Student: The target is peptide deformylase from Jeotgalibacillus: MNKFEIVKHPDEKLEQPCTKVTVFDQKLHNTLDQLFDLMMEHDGIGIAAPQAGITERIAIVYLDDETGIIEMMNPEIRLISGEETDVEGCLSFPGIFGEVPRTDLIELTAQDRNGKTFVMQADGYLSRAIQHEADHLDGVLFTSKVTRFIKEEELEALEEETT

The starting minibinder is: MSEAARLEEEARRGGMPPEDLEELRRLLAAVENRAALSAEERRAVWERFRALRRKNRRILPATVFRLFHENFTPRPLAF

Computed backbone of the complex, before any changes:
Amino acid sequence: MNKFEIVKHPDEKLEQPCTKVTVFDQKLHNTLDQLFDLMMEHDGIGIAAPQAGITERIAIVYLDDETGIIEMMNPEIRLISGEETDVEGCLSFPGIFGEVPRTDLIELTAQDRNGKTFVMQADGYLSRAIQHEADHLDGVLFTSKVTRFIKEEELEALEEETT
Amino acid sequence: MSEAARLEEEARRGGMPPEDLEELRRLLAAVENRAALSAEERRAVWERFRALRRKNRRILPATVFRLFHENFTPRPLAF
Repeated sequence: MNKFEIVKHPDEKLEQPCTKVTVFDQKLHNTLDQLFDLMMEHDGIGIAAPQAGITERIAIVYLDDETGIIEMMNPEIRLISGEETDVEGCLSFPGIFGEVPRTDLIELTAQDRNGKTFVMQADGYLSRAIQHEADHLDGVLFTSKVTRFIKEEELEALEEETT
Repeated sequence: MSEAARLEEEARRGGMPPEDLEELRRLLAAVENRAALSAEERRAVWERFRALRRKNRRILPATVFRLFHENFTPRPLAF
């Protein structure tokens, strides 16, 4: 049973810096499972704990099957190289989309659900997802980084397209 | 073996119920027939896929989600 709901802008919890996870126990594991289910319920590829009203440094990304589900406690990101601009949306901002520049190649350092530190490199859309979720944990919303918002009529025109 | 048949077999091995496997088969056929579908029909396929995915959360791989998203909705992926 999932007891969380998505926190929507302009709720102040979305802008609070999160506290570090220091206890890696069954409560944390249950929280991670519930966050994953909440993300899936809303068709997301990532979720950060403040989006469920939990102000702890916890995030999940699930973009592809090769890397699988990435559970990130206390993530730290080192920006390595490159820049890409692409469109982002957010579960906490329904109907709002915008173009956001992100670093292409990054190094992620985080802890898994058992407190074991892991390091990985990510690029492309995976890097974007990780940066988006990590920003939530610092109280930073993608709307502050948007260079161009996508108008609703632009999306409606694409939906009417035929091939 | 077709990609559609492979995806269906993976879902079966993952424990998807027979009625949901039949729905998955119909949805995968819609991917192949996308060009013949209206915008309204494409939206309906997307909603049917979302419902199937919610019922079978950890069975369908991310690749399948991306396939349907790519073919049936212009809306960006959500974080």

Tutor: Every structure and binding effect here is inferred by computation, not observed.

Student: Which way does affinity move with A35T, R66N and F79R in the binder?

Tutor: Sharply downward, by prediction, with no reliable pose. Binder Phe79 originally lies against target Ile45, Glu88, Tyr125, Arg128, Ala129 and His132. A charged arginine plausibly suits that partly hydrophobic pocket poorly, though the other mutations may share the blame. The start remains the running best.

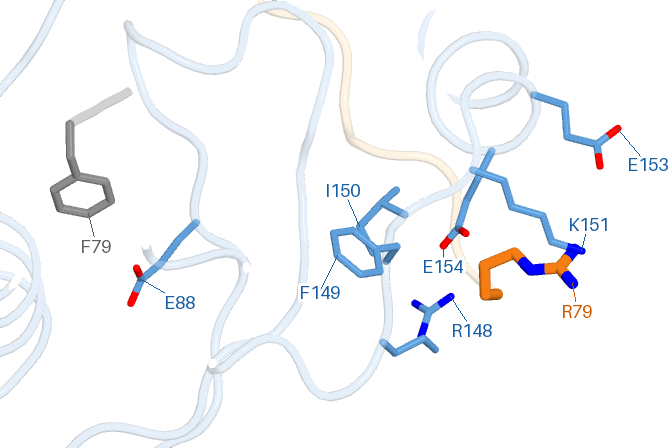
F79R laid onto the earlier pose near target Glu88, Arg148 and Phe149, with the old side chain gray, the new one orange and target residues blue. Here and below, any dashes link polar atoms that lie close in one sampled model; some don't hold up in repeat predictions, and the text doesn't count them.

Student: After A35Q and P74H, does binding go down?

Tutor: No, predicted binding stays about level. Gln35 only grazes target Thr163, as alanine does, and His74 rests on target Leu158 and Glu159, like proline. Neither mutation is kept.

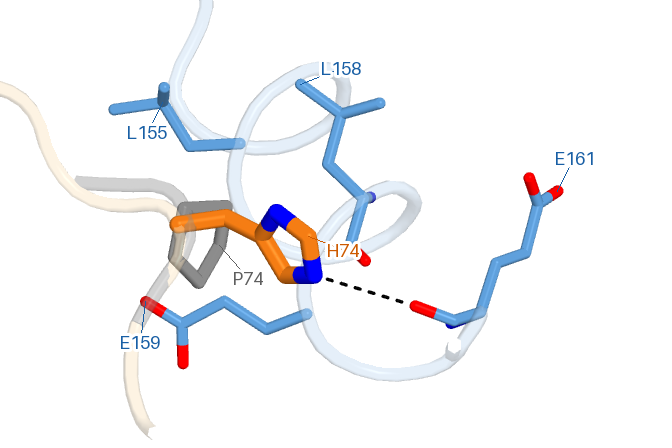
P74H beside target Leu155, Leu158 and Glu159.

Student: Do L7F, R57P and T73S damage the interface?

Tutor: No, they are predicted to benefit binding, and this becomes the running best. Binder positions 7 and 73 make no lasting contact before or after, and Pro57 gives up arginine's faint touch on target Asp37, Met40 and Glu41. Proline may stiffen its loop, but the contacts don't explain the gain.

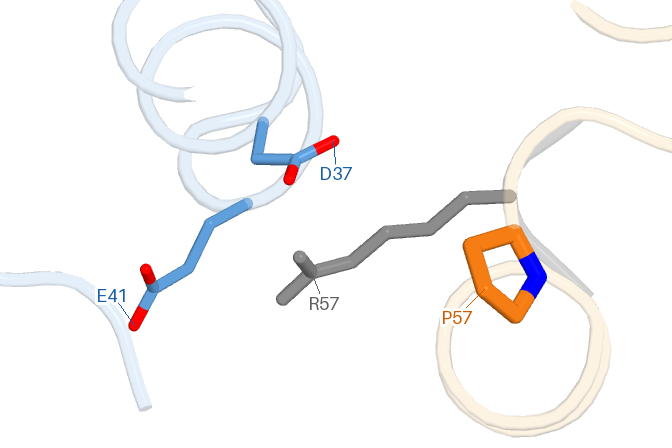
R57P near target Asp37 and Glu41.

Student: What would you expect A35I, R50E, R53A and P61S to do to binding?

Tutor: Probably weaken it greatly; no convincing complex emerges, so they are dropped. In the running best, Arg50 and Arg53 of helix 3 form salt bridges with target Asp43, and Arg53 also lies on target Met40. Glutamate could repel Asp43, while alanine is too short to replace arginine's packing.

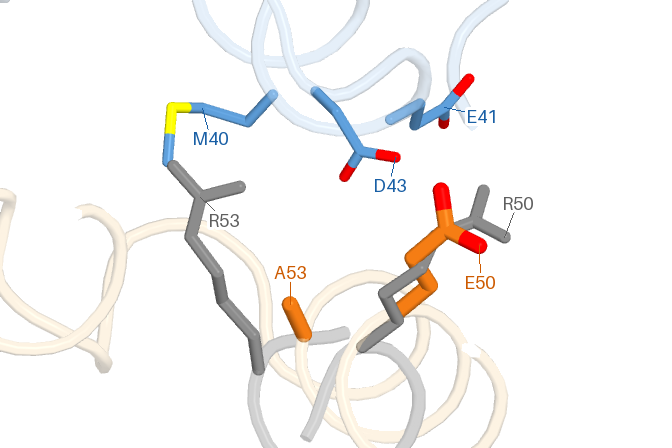
R50E and R53A with target Met40, Glu41 and Asp43.

Student: How do R54I, P74L and A78F change affinity?

Tutor: They lower predicted affinity and are discarded. Binder Phe78 keeps the backbone hydrogen bond to target Ile45 and adds packing on Gly89, Cys90, Leu91 and Phe97, while Leu74 still touches target Glu159. However, Ile54 loses arginine's hydrogen bond to the target's Glu41 backbone, and binder Phe79 loses its bond to Leu91. The losses may outweigh the packing.

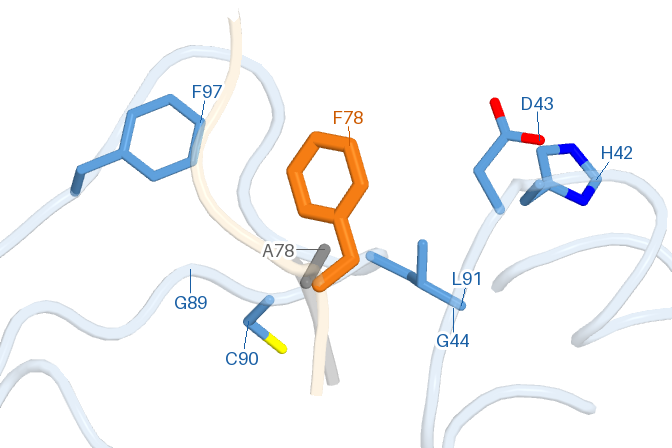
A78F among target Gly89, Cys90, Leu91 and Phe97.

Student: Any binding penalty from R53F, P61E, A62T and L77Q?

Tutor: Yes, a large predicted penalty, with no dependable pose, so none is kept. Binder Leu77 normally covers target Ile45 and Tyr125, a greasy surface that probably suits glutamine less. Phe53 cannot form arginine's salt bridge, and positions 61 and 62 sit by target Asp65, which a new glutamate could repel.

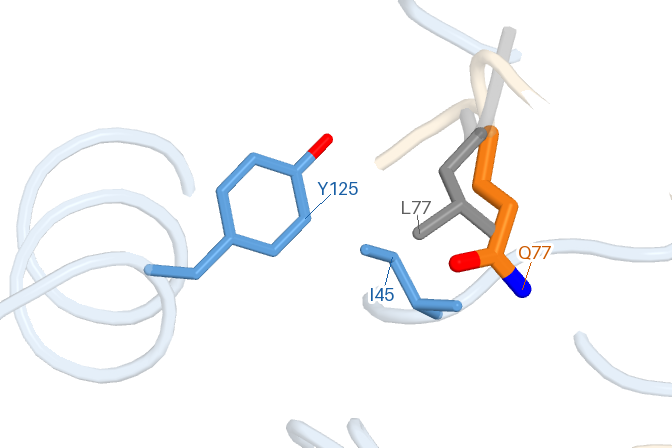
L77Q with target Ile45 and Tyr125.

Student: Which way does affinity go with R58H, R66F and P76M?

Tutor: Far downward in the prediction, and the placement becomes uncertain. The running best stays, with Arg58 pairing with target Asp37 and packing on Phe36, Arg66 hydrogen-bonding to the target's Leu63 backbone, and Pro76 resting on target Val87 and Phe97. Losing the arginines' reach or the proline's rigidity could each matter.

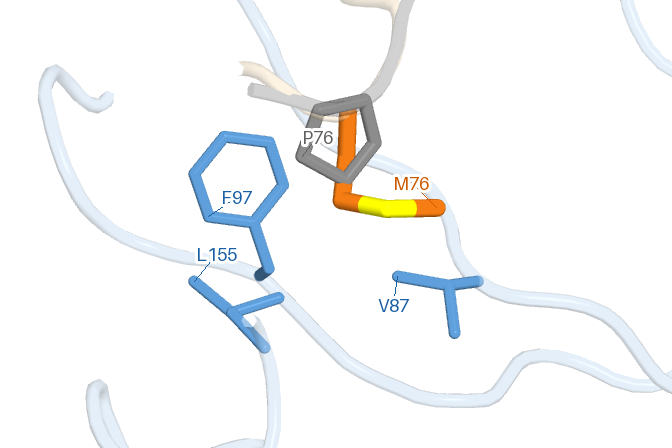
P76M near target Val87, Phe97 and Leu155.

Student: Does binding fall after T63S and A78M?

Tutor: No, it is predicted to rise, making a new running best. Ser63 preserves threonine's hydrogen bonds to target Asp65. Met78 keeps the backbone bond to target Ile45 and reaches Gly89, Cys90, Leu91 and Phe97, although binder Pro74 eases off Glu159. Filling that hydrophobic space is a plausible cause, but Phe78 reaches the same residues in a losing variant, and neither is tested alone.

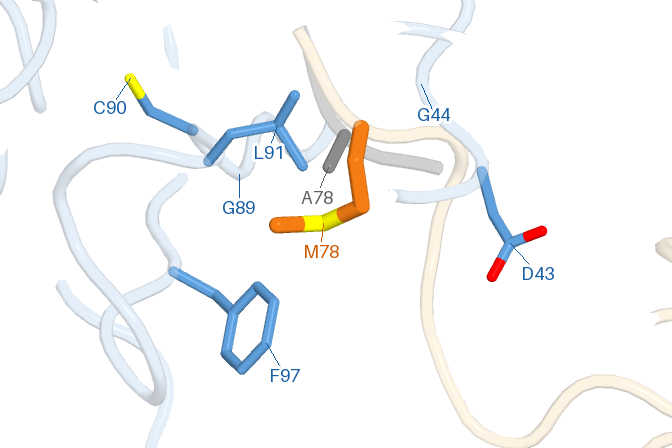
A78M among target Gly89, Cys90, Leu91 and Phe97.

Student: Can you tell whether R34Y, R66G, P74R and F79L harm the interface?

Tutor: Yes, modelled binding suffers, so they are left behind. Binder Leu79 keeps phenylalanine's backbone bonds but no longer reaches target Tyr125. Gly66 loses its hold on target Leu63, and Tyr34 leaves the target's tail, which arginine only brushes. Arg74's packing on target Glu159 and Thr162 apparently cannot compensate.

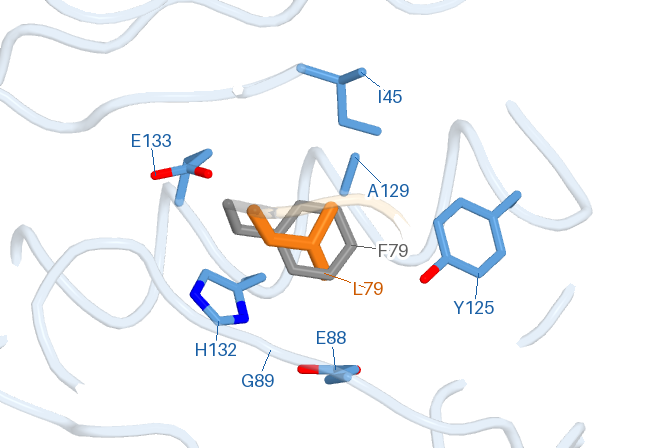
F79L with target Ile45, Tyr125 and His132.

Student: What should R34Y, S63N, P76Y and M78F do to binding strength?

Tutor: The prediction is much weaker binding, and they are rejected. Phe78 matches methionine's contacts and Tyr76 adds target Leu155, but the binder shifts. Its Asn63 trades bonds with target Asp65 for one with Asp64, Tyr34 makes no lasting contact, and Arg53 and Arg58 lose their salt bridges. The larger side chains may fit only by displacing the rest.

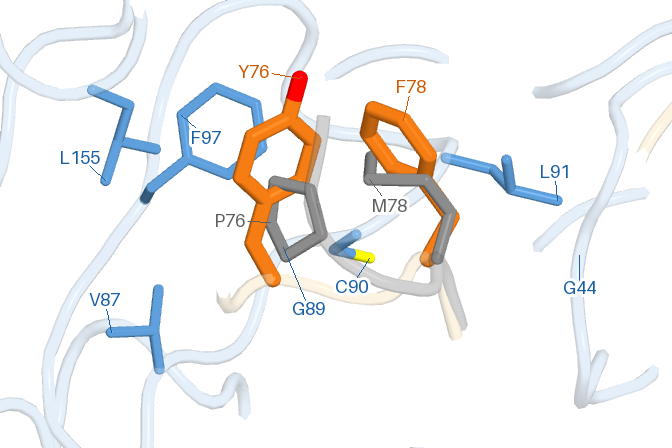
M78F and P76Y with target Val87, Leu91, Phe97 and Leu155.

Student: How does affinity change with N33R, F49L, R50K and M78P?

Tutor: Computed affinity rises, and this is the new running best. Binder Pro78 retains the backbone bond to target Ile45 and packing on Cys90 and Leu91, exchanging Gly89 and Phe97 for Asp43 and Gly44. Its ring may help hold the tail in shape. Positions 33 and 49 stay off the target.

Binder Arg34 and Arg42 gain backbone hydrogen bonds to the target's tail, at Thr163, Glu159 and Glu161. Lys50 still packs on target Asp43, but both it and Arg53 lose their salt bridges there, so those seem dispensable. No single mutation can take the credit.

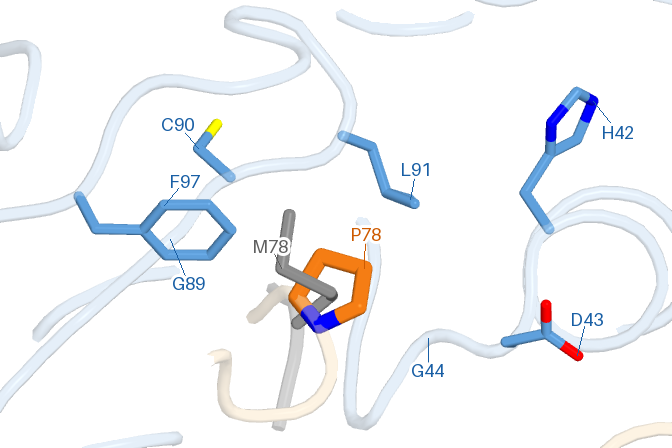
M78P with target Asp43, Gly44, Cys90 and Leu91.

Student: Is there a binding penalty for R34K, R42Q, R75S and F79Y?

Tutor: Yes, a heavy one is predicted, so the running best stands. Lys34 and Gln42 let go of the target's tail. Ser75 keeps only a backbone bond to target Glu159, forfeiting arginine's salt bridges to Glu152 and Glu159 and its packing on Phe97 and Leu155. Tyr79 stays in the pocket but loses target Tyr125.

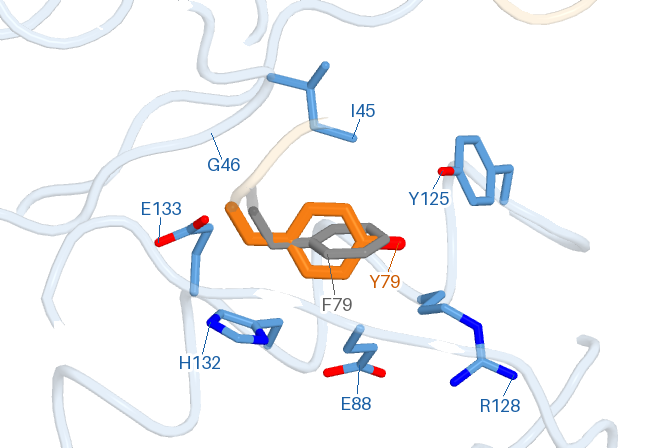
F79Y with target Ile45, Tyr125, His132 and Glu133.

Student: In which direction do P61Y and P78I move affinity?

Tutor: Downward, as modelled, and both prolines stay. Binder Pro61 now packs on target Tyr62, Asp64 and Asp65, whereas tyrosine touches only Asp65. Ile78 regains target Gly89 and Phe97 but leaves Asp43 and Gly44, and binder Arg42 loses its bond to Glu159. Either proline may be supplying a useful backbone shape.

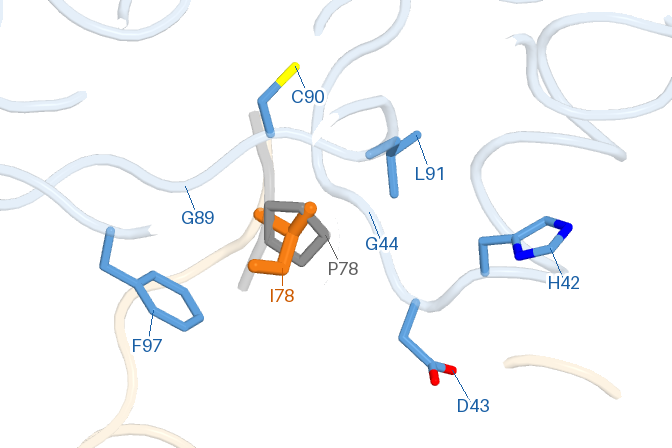
P78I with target Asp43, Gly44, Leu91 and Phe97.

Student: After R34T, R42K and R54L, does binding drop?

Tutor: Yes, predicted binding drops steeply, and none carries forward. Thr34 and Lys42 lose the hydrogen bonds to the target's tail, suggesting that arginine's reach and hydrogen-bonding group matter beyond its charge. Leu54 still touches target Glu41 but cannot pair with Asp43. New salt bridges from binder Lys50 and Arg58 do not rescue it.

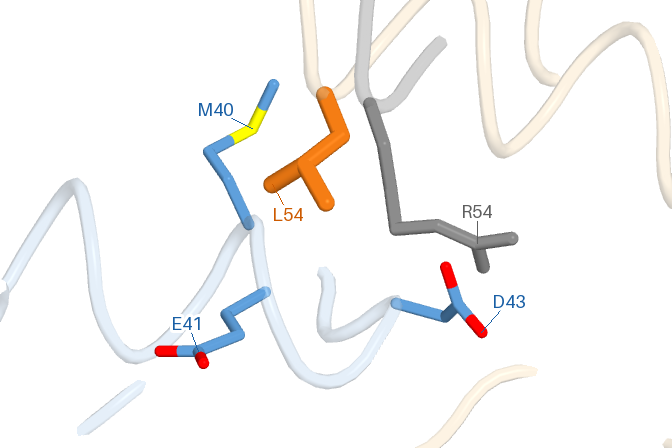
R54L near target Met40, Glu41 and Asp43.

Student: Would E10K, A62F, E70R and R75F hurt the interface?

Tutor: Yes, binding is expected to suffer greatly, so they are set aside. Lys10 and Arg70 replace like-charge encounters with salt bridges to target Asp65 and Asp86, and Phe62 adds packing on target Ile45 and Tyr125. Yet Phe75 cannot pair with target Glu152 and Glu159, and binder Arg34 and Arg42 lose bonds to the tail. Those established links may be worth more than the new ones.

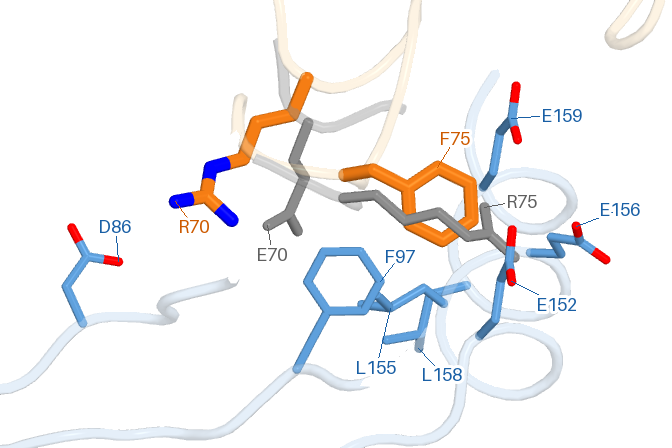
R75F and E70R with target Asp86, Phe97, Glu152 and Glu159.

Student: What do you expect from R58M, N71S, P74L and P78F?

Tutor: Probably much weaker binding, with no trustworthy pose, so the running best is unchanged. There, Arg58 packs on target Phe36, Asn71 bonds to the target's Glu161 backbone, and Pro74 lies on target Leu155, Leu158 and Glu159. Replacing Pro74 and Pro78 together may loosen the binder's tail.

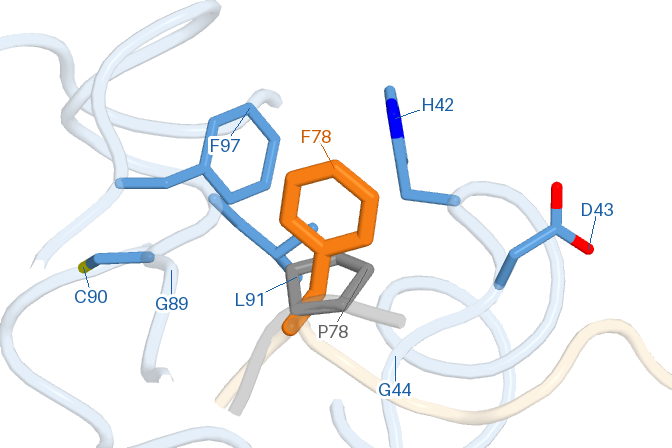
P78F with target Gly44, Cys90, Leu91 and Phe97.

Student: How do R53E, R54Q, L60V and E70I affect affinity?

Tutor: They lower predicted affinity greatly, leaving no credible pose, and are dropped. Ile70 would remove a like charge near target Glu161, and Leu60 only grazes target Tyr62. The likelier trouble is helix 3, where Arg53 bonds to the target's Gly44 backbone and Arg54 pairs with Asp43. The replacements leave that face more negative opposite an acidic patch.

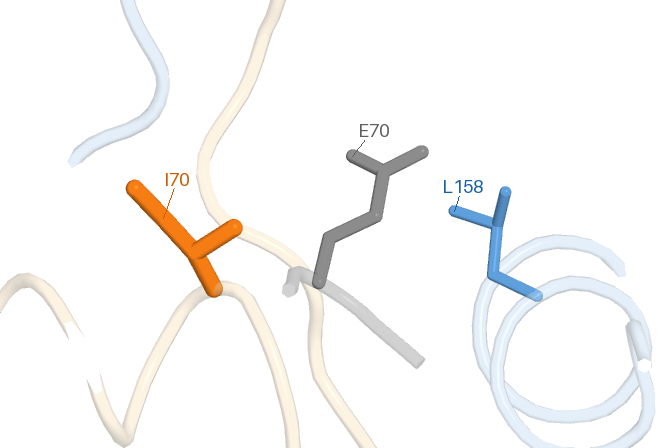
E70I laid onto the earlier pose, near target Leu158.

Student: Which design is best overall?

Tutor: The one carrying L7F, N33R, F49L, R50K, R57P, T63S, T73S and A78P. It has a confident modelled interface and is predicted to bind far better than the start: MSEAARFEEEARRGGMPPEDLEELRRLLAAVERRAALSAEERRAVWERLKALRRKNPRILPASVFRLFHENFSPRPLPF

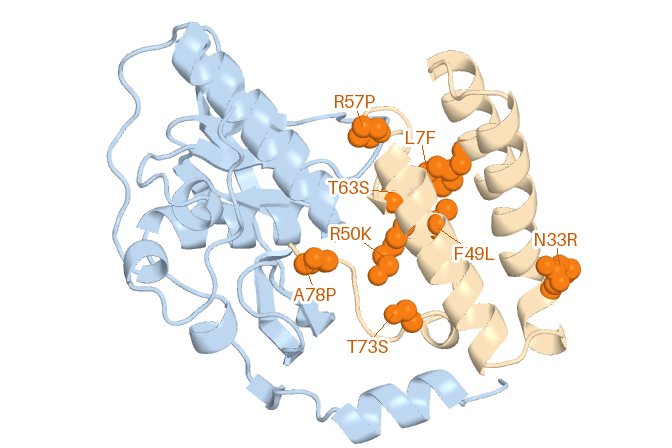
The whole final complex, with the target pale blue, the binder pale orange and side chains that differ from the start as orange spheres.

Student: What does this target want from a binder?

Tutor: The predictions favor a proline-rich binder tail ending in Phe79, seated between target Ile45, Tyr125 and His132. Position 78 bonds through its backbone to target Ile45 and does well as proline or methionine. Binder Pro76 and Leu77 cover hydrophobic surface, while Arg75 pairs with target Glu152 and Glu159.

They also favor positive side chains at binder positions 50, 53 and 54, facing the target's Met40 to Gly44 stretch, and arginines at 34 and 42 to hold its tail. Compact residues at 61 to 63 suit the target's Tyr62 to Asp65 loop.

Changes to avoid appear to be acids facing target Asp43, replacing Phe79 or the interface arginines at 34, 42, 53, 54 and 75, and adding bulk that displaces existing contacts. Because the mutations come in groups, each preference remains an inference.